# Tuning a nanobody against a Chitinophagaceae HMA domain-containing protein

The starting design was a nanobody (VHH) modelled across a helix and a neighboring strand of an HMA domain-containing protein from Chitinophagaceae. All structures and binding effects here came from computation, not experiment.

Target (possibly one domain of the protein): MFIFMNNIKLPTYIKRDLRVLVFKTNLVSAKDVHRISPLMGDTPGILRWNVDEHDIDNVLRIETSWLLPGDIIRVLTNAGYLCEELPD

Starting nanobody: DVQLVESGGGLVQAGGSLRLSCAASGFTVGDAWMYWGRQAPGKGREWVSDIDPGSGDTYYASSVKGRFTISRDNAKNTLYLQMNNLKPEDTALYYCVKVNADGPWYYGLVWGQGTQVTVSS

Numbering is sequential along each chain, not by an antibody scheme. On the target helix, binder W33 lay against V33, H34 and S37, binder Y35 against P38, and framework W47 against K31, H34 and R35. Binder D50 and D52 hydrogen-bonded to target H34, while framework R45 formed a salt bridge with target D42. CDR3 covered the strand, with D102 salt-bridged to target R48, W105 spread over R48, W49 and N50, and Y106 paired backbone to backbone with W49.

## 1. D57→A/Y106→F

The variant D57→A/Y106→F ranked worse than the starting design, which remained the parent sequence. D57 in CDR2 had no steady target contact, whereas Y106 rested on target W49. Phenylalanine keeps both the ring and the backbone groups, so those contacts did not explain the loss, and the variant could not be placed reliably.

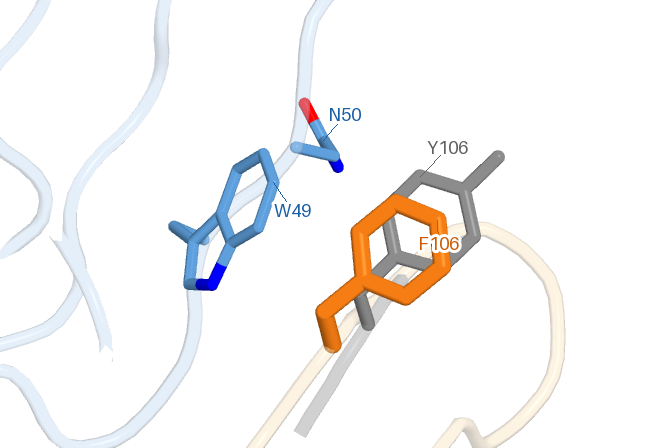
Y106→F near target W49 and N50, with the old side chain gray, the new one orange and target residues blue. The close-ups each come from a single predicted structure, whose polar contacts are dashed; the description keeps to bonds found in a majority of the models.

## 2. W33→F/W105→F/Y106→W

W33→F/W105→F/Y106→W came out ahead in the prediction and became the parent sequence. The nanobody shifted on the target. In CDR1, F33 kept target H34 and S37 but exchanged V33 and W49 for R35 and P38. F105 gave up the tryptophan's broad footprint for a contact with target H54 and a backbone hydrogen bond to N50. W106 now covered target R48, W49 and N50, without the tyrosine's backbone pairing.

Framework R45 lost its salt bridge but hydrogen-bonded to the backbone of target G41, and W47 moved from target K31 and H34 to P38. Redistributing the large rings may have improved the fit, though no single change could be credited.

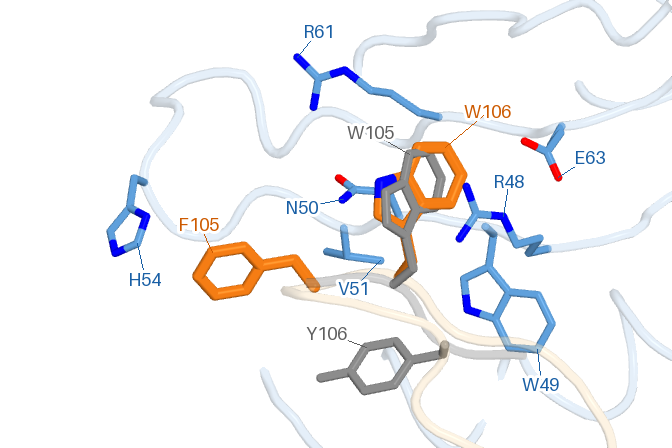
W105→F/Y106→W beside target R48, W49, N50 and H54.

## 3. L109→Q

L109→Q was computed to be strongly unfavorable. In the parent sequence, this CDR3 leucine now leaned on target W49, and the variant had no dependable pose. A polar amide is probably a poor substitute for hydrocarbon against an indole ring.

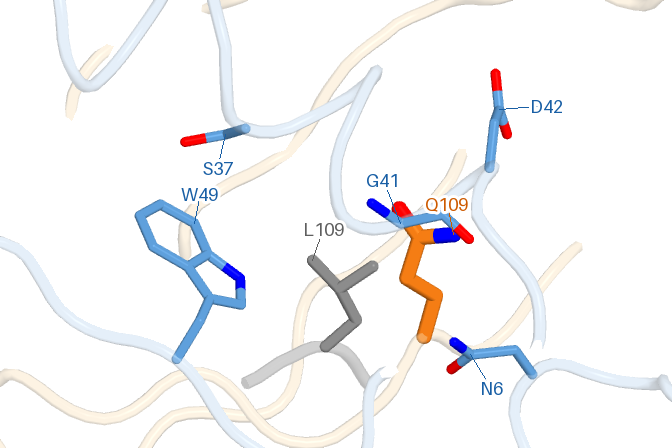
L109→Q with target S37, G41, D42 and W49.

## 4. G108→S

With G108→S, the design ranked far better, and the change was carried forward. Glycine and serine alike only grazed target L47, R48 and W49, so the contacts did not account for the gain. One possibility is that serine, which allows fewer backbone conformations, helped hold CDR3 in shape.

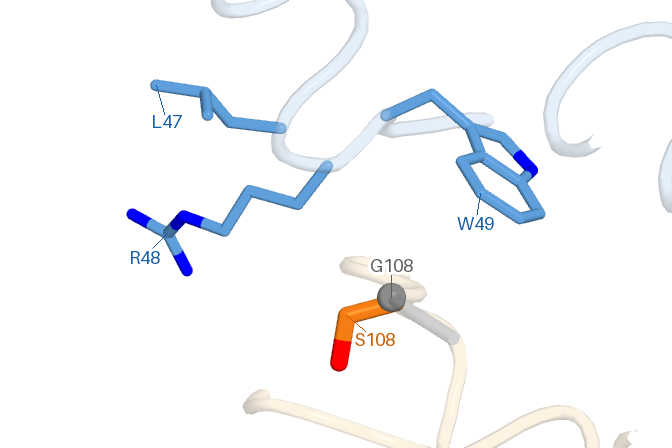
G108→S next to target L47, R48 and W49.

## 5. Y35→L

Y35→L left the nanobody much less likely to bind, by the model. The CDR1 tyrosine had rested on target P38, and no convincing complex emerged with leucine. Aromatic faces stack well on proline rings, which suggests that hydrophobicity alone was not enough here.

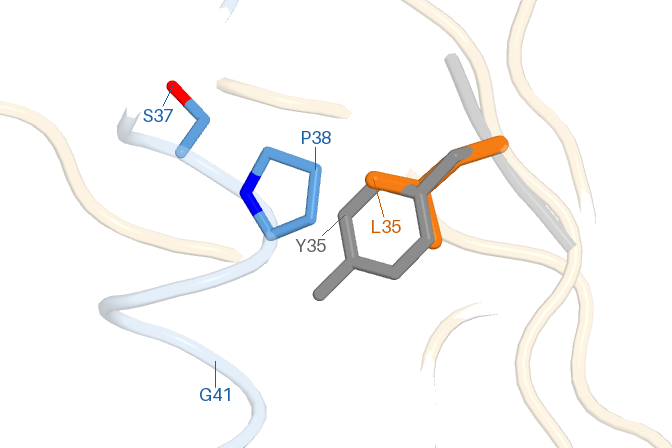
Y35→L laid onto the parent's pose, near target S37, P38 and G41.

## 6. F105→S/Y107→A

F105→S/Y107→A was predicted to destabilize the complex greatly. Binder F105 had touched target H54 and made backbone hydrogen bonds with N50 and V51, while serine only brushed W49 and N50. Binder Y107 had lain against target V33 and W49, pairing with the latter's backbone. Alanine kept both W49 interactions but lost V33.

A new contact between binder W106 and target V20 did not compensate. The rings probably helped seat the loop, though their contributions were not separated.

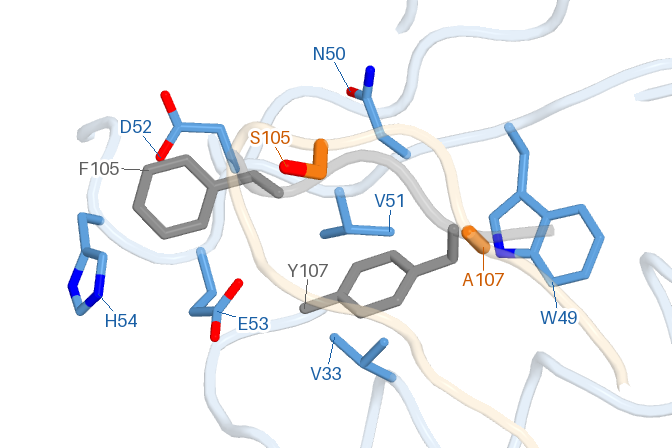
F105→S/Y107→A among target V33, W49, N50, V51 and H54.

## 7. F33→A

The single change F33→A came out far behind in the prediction. Phenylalanine had spanned target H34, R35, S37 and P38, but alanine reached only H34. A methyl group apparently left too much of this helical turn uncovered.

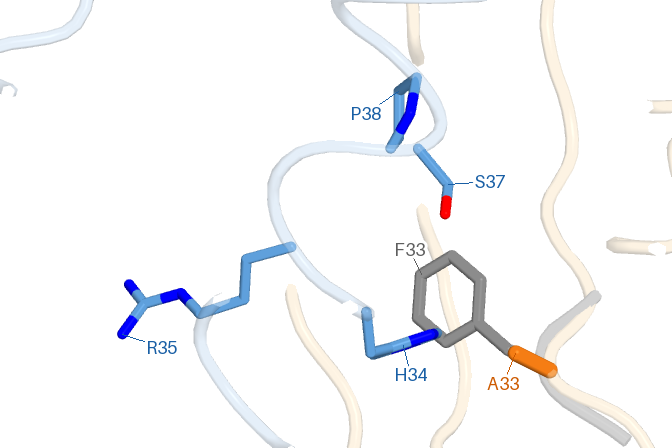
F33→A facing target H34, R35, S37 and P38.

## 8. F33→E/Y107→L

F33→E/Y107→L ranked far worse than the parent sequence and yielded no reliable pose. Glutamate put a charge where a ring had covered the target helix, and leucine replaced the ring lying on target V33 and W49. Burying a carboxylate may have been costly even with target R35 nearby, but either change could have been responsible.

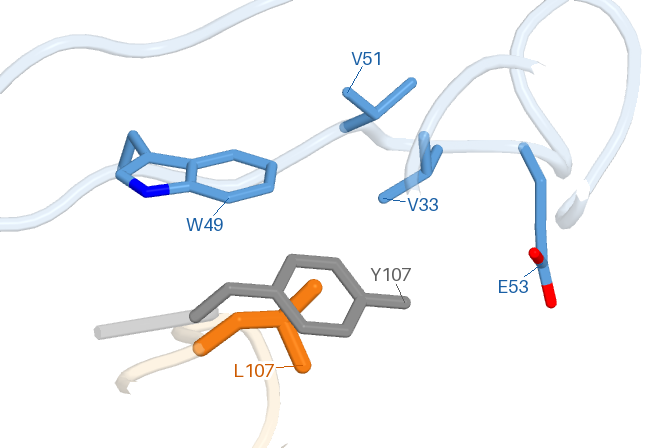
Y107→L near target V33, W49, V51 and E53.

## 9. Y35→R

Y35→R was computed to be highly unfavorable, and the model could not place the variant with confidence. A flexible, charged side chain had replaced the ring on target P38. Together with the leucine result, this pointed to a preference for an aromatic face at binder position 35.

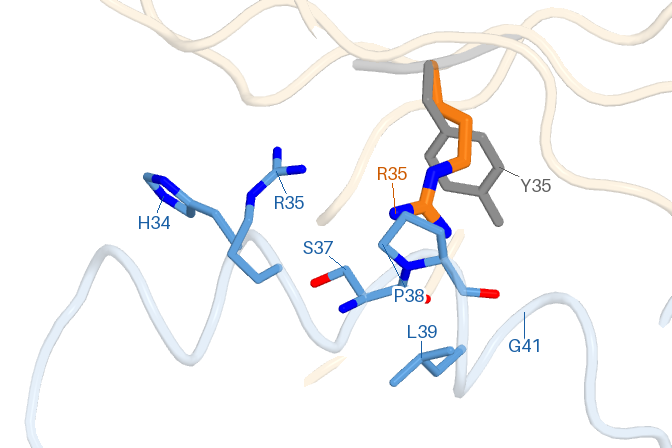
Y35→R superimposed on the parent's pose, with target H34, R35, S37 and P38.

## 10. D102→E/L109→Q

The prediction put D102→E/L109→Q far behind, with no trustworthy pose. Binder D102 had held target R48 through a salt bridge and a backbone hydrogen bond, and glutamate keeps that charge on a longer arm. Because L109→Q had already been very damaging alone, presumably by disturbing the contact with target W49, this variant said little about glutamate.

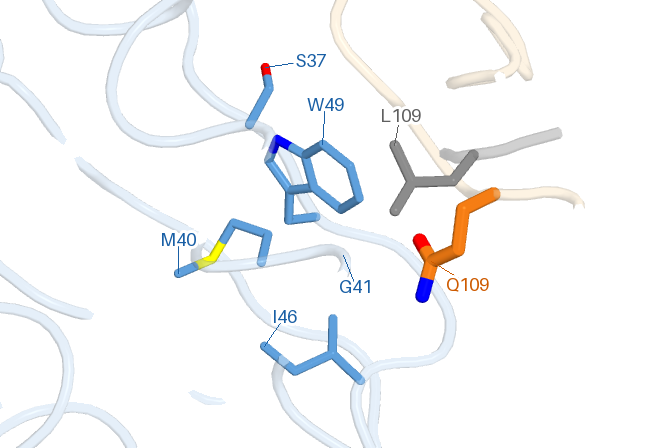
L109→Q amid target S37, M40, G41, I46 and W49.

## 11. P53→S/V99→N/F105→Q

By the model, P53→S/V99→N/F105→Q was much less likely to bind. In the parent sequence, P53 in CDR2 touched target H34, V99 in CDR3 skimmed S37, and F105 met H54. All three became polar, and the placement became uncertain. Losing nonpolar surface or proline's rigidity could have contributed.

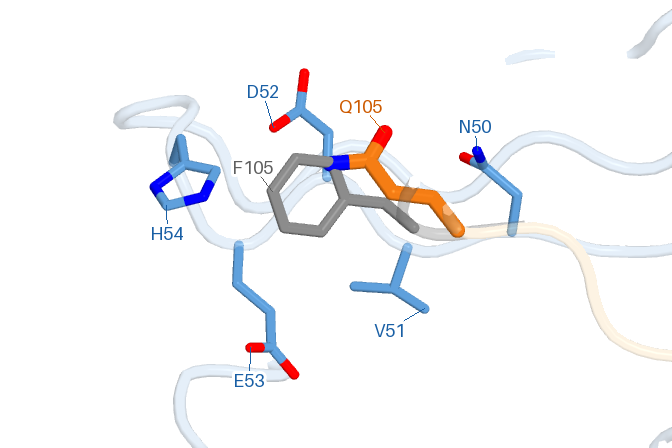
F105→Q beside target N50, V51, D52 and H54.

## 12. D50→W/Y59→M

D50→W/Y59→M was predicted to stabilize the complex, and both CDR2 changes entered the parent sequence. Binder D50 had formed a salt bridge with target R35, whereas tryptophan lay against both R35 and P38. Binder Y59 had also touched R35, but methionine made no lasting contact.

Elsewhere, binder D57 gained a salt bridge with target K31 and W47 packed against target D42, while R45 lost its packing on D42 and P53 on H34. An indole can cover both arginine and proline, which may have outweighed the lost salt bridge, although neither change was tested alone.

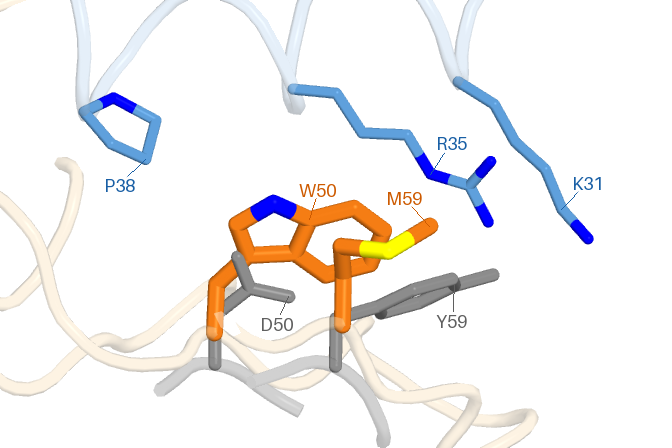
D50→W/Y59→M with target K31, R35 and P38.

## 13. V99→L/Y107→L

Against the new parent sequence, V99→L/Y107→L ranked far worse. Where valine had barely reached target S37, L99 pressed on S37 and W49. L107 kept its packing and backbone pairing with target W49 but lost V33.

Contacts appeared elsewhere, including a hydrogen bond from binder Y35 to the backbone of target H34, yet F33 came away from target R35, S37 and P38. The new contacts seemed to come at the expense of more valuable ones on the helix.

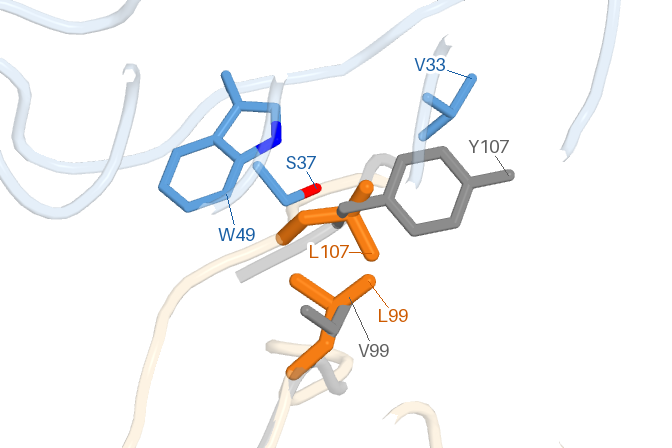
V99→L/Y107→L near target V33, S37 and W49.

## 14. P104→Q/Y107→D/S108→D

P104→Q/Y107→D/S108→D was computed to be very unfavorable and gave no settled pose. Binder P104 and S108 had only skirted the target strand but may have shaped CDR3. The variant also removed the ring on target V33 and W49 and introduced adjacent negative charges, which probably suited that nonpolar patch poorly.

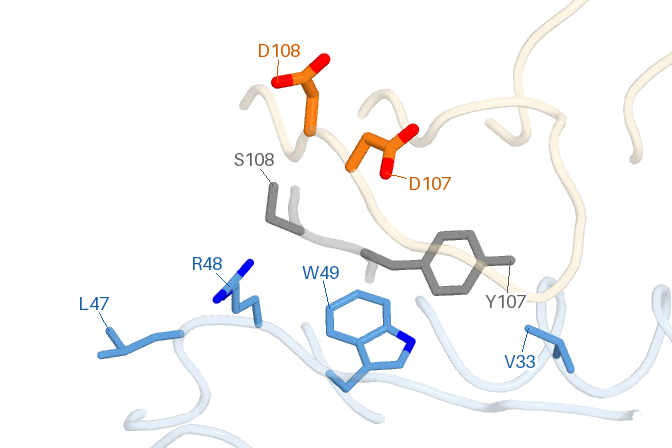
Y107→D/S108→D overlaid on the parent's pose, by target V33, L47, R48 and W49.

## 15. W50→Q/W106→V/L109→G

W50→Q/W106→V/L109→G fell far behind in the prediction. Each change shrank a packing side chain: W50 had covered target R35 and P38, W106 the strand from R48 to N50, and L109 target W49. Lost surface on both helix and strand was a plausible cause, but there was no reliable pose to confirm it.

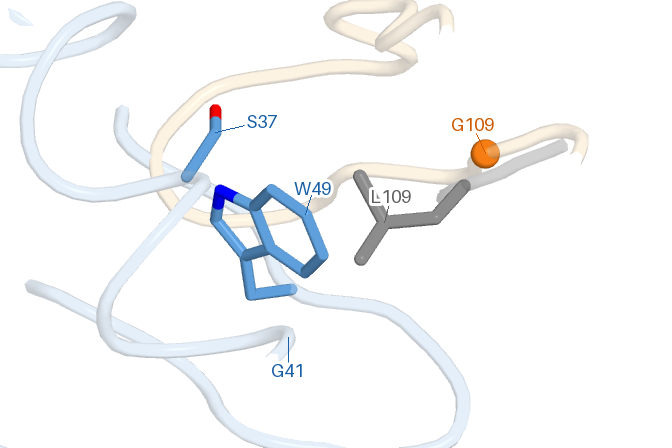
L109→G mapped onto the parent's pose, with target S37, G41 and W49.

## 16. W50→Y/Y107→P/L109→Y

The combination W50→Y/Y107→P/L109→Y was predicted to destabilize the complex severely, leaving its geometry unresolved. Proline lacks an amide hydrogen, so it could have disrupted the backbone pairing between binder position 107 and target W49. A smaller ring over target R35 and P38, or a bulkier residue than L109 beside W49, might also have hurt.

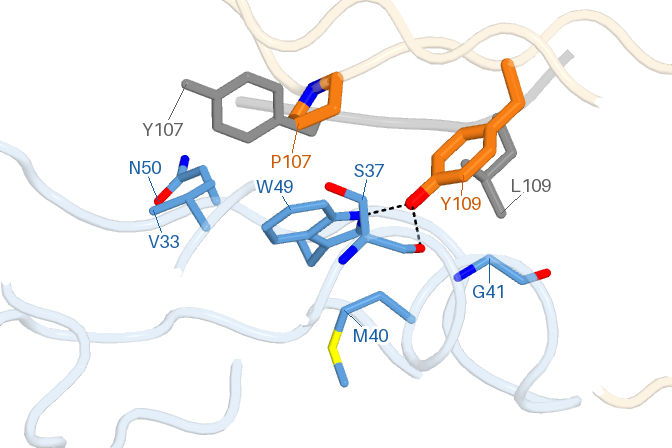
Y107→P/L109→Y around target V33, S37, G41 and W49.

## 17. D102→K/W106→F/S108→G

D102→K/W106→F/S108→G made binding far less likely, by the model, and no credible pose emerged. Lysine put a positive charge where aspartate had paired with target R48, and phenylalanine offered the strand a smaller ring. S108→G also undid an earlier large gain, so charge repulsion was only one candidate explanation.

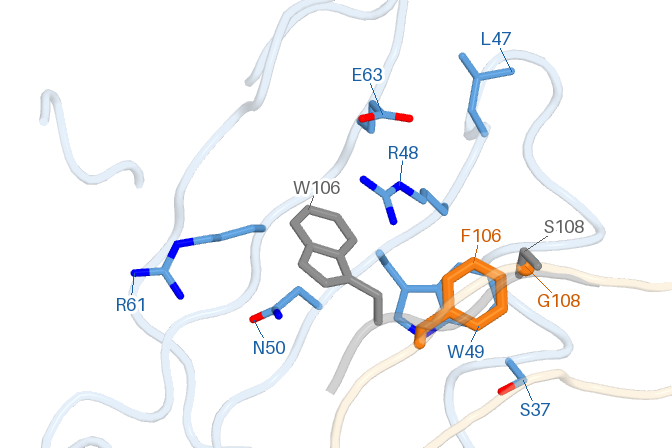
W106→F/S108→G placed on the parent's pose, along target L47, R48, W49 and N50.

## 18. Y35→K/F105→L

Y35→K/F105→L ranked much worse, and its position on the target was uncertain. Lysine removed the ring on target P38, as the other changes at binder position 35 had. F105 had been lying against target V51, D52 and H54, and leucine may have covered them less well, though that effect was not isolated.

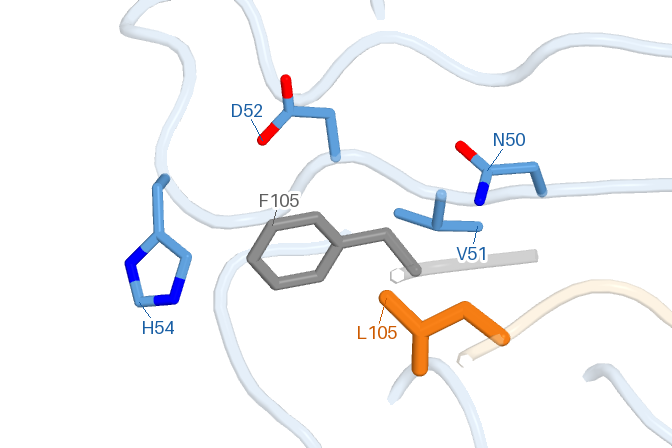
F105→L next to target N50, V51, D52 and H54.

## The resulting design and what the target wants

The best design was variant 12, which carried W33→F/D50→W/Y59→M/W105→F/Y106→W/G108→S. It ranked far better than the start, and its interface was predicted with confidence.

Final nanobody: DVQLVESGGGLVQAGGSLRLSCAASGFTVGDAFMYWGRQAPGKGREWVSWIDPGSGDTMYASSVKGRFTISRDNAKNTLYLQMNNLKPEDTALYYCVKVNADGPFWYSLVWGQGTQVTVSS

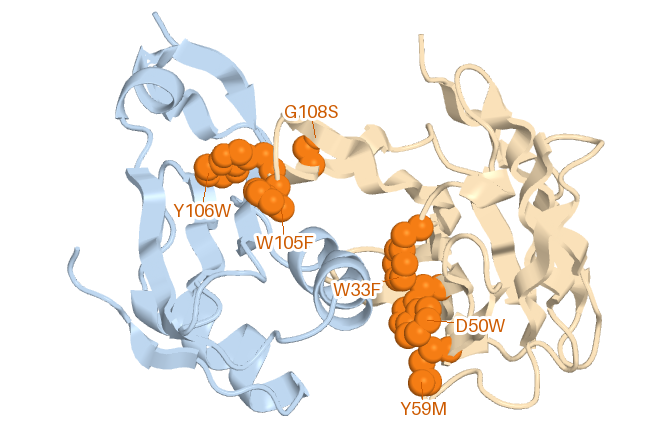
The whole final complex, with the target pale blue, the binder pale orange and side chains that differ from the start as orange spheres.

On the target helix, the predictions favored aromatic cover, with binder F33 across H34, R35, S37 and P38, Y35 on P38, and W50 on R35 and P38. Acidic residues complemented these rings: binder D52 paired with target R35, and D57 with K31 and R35. Framework W47 and W111 extended the cover to target D42 and G41.

Along the strand, they favored a CDR3 combining backbone hydrogen bonds with large side chains. Binder F105 and Y107 paired with the backbones of target V51 and W49 while also reaching H54 and V33. Binder W106, Y107 and L109 gathered around target W49, and D102 supplied a negative charge for R48. Serine was preferred to glycine at binder position 108 despite hardly touching the target.

The clearest things to avoid, each shown by a single change, were trimming F33 to alanine, replacing Y35 with leucine or arginine, and putting polar glutamine at 109. Every variant that removed the ring at 105 or 107 also ranked far worse, although always alongside other changes.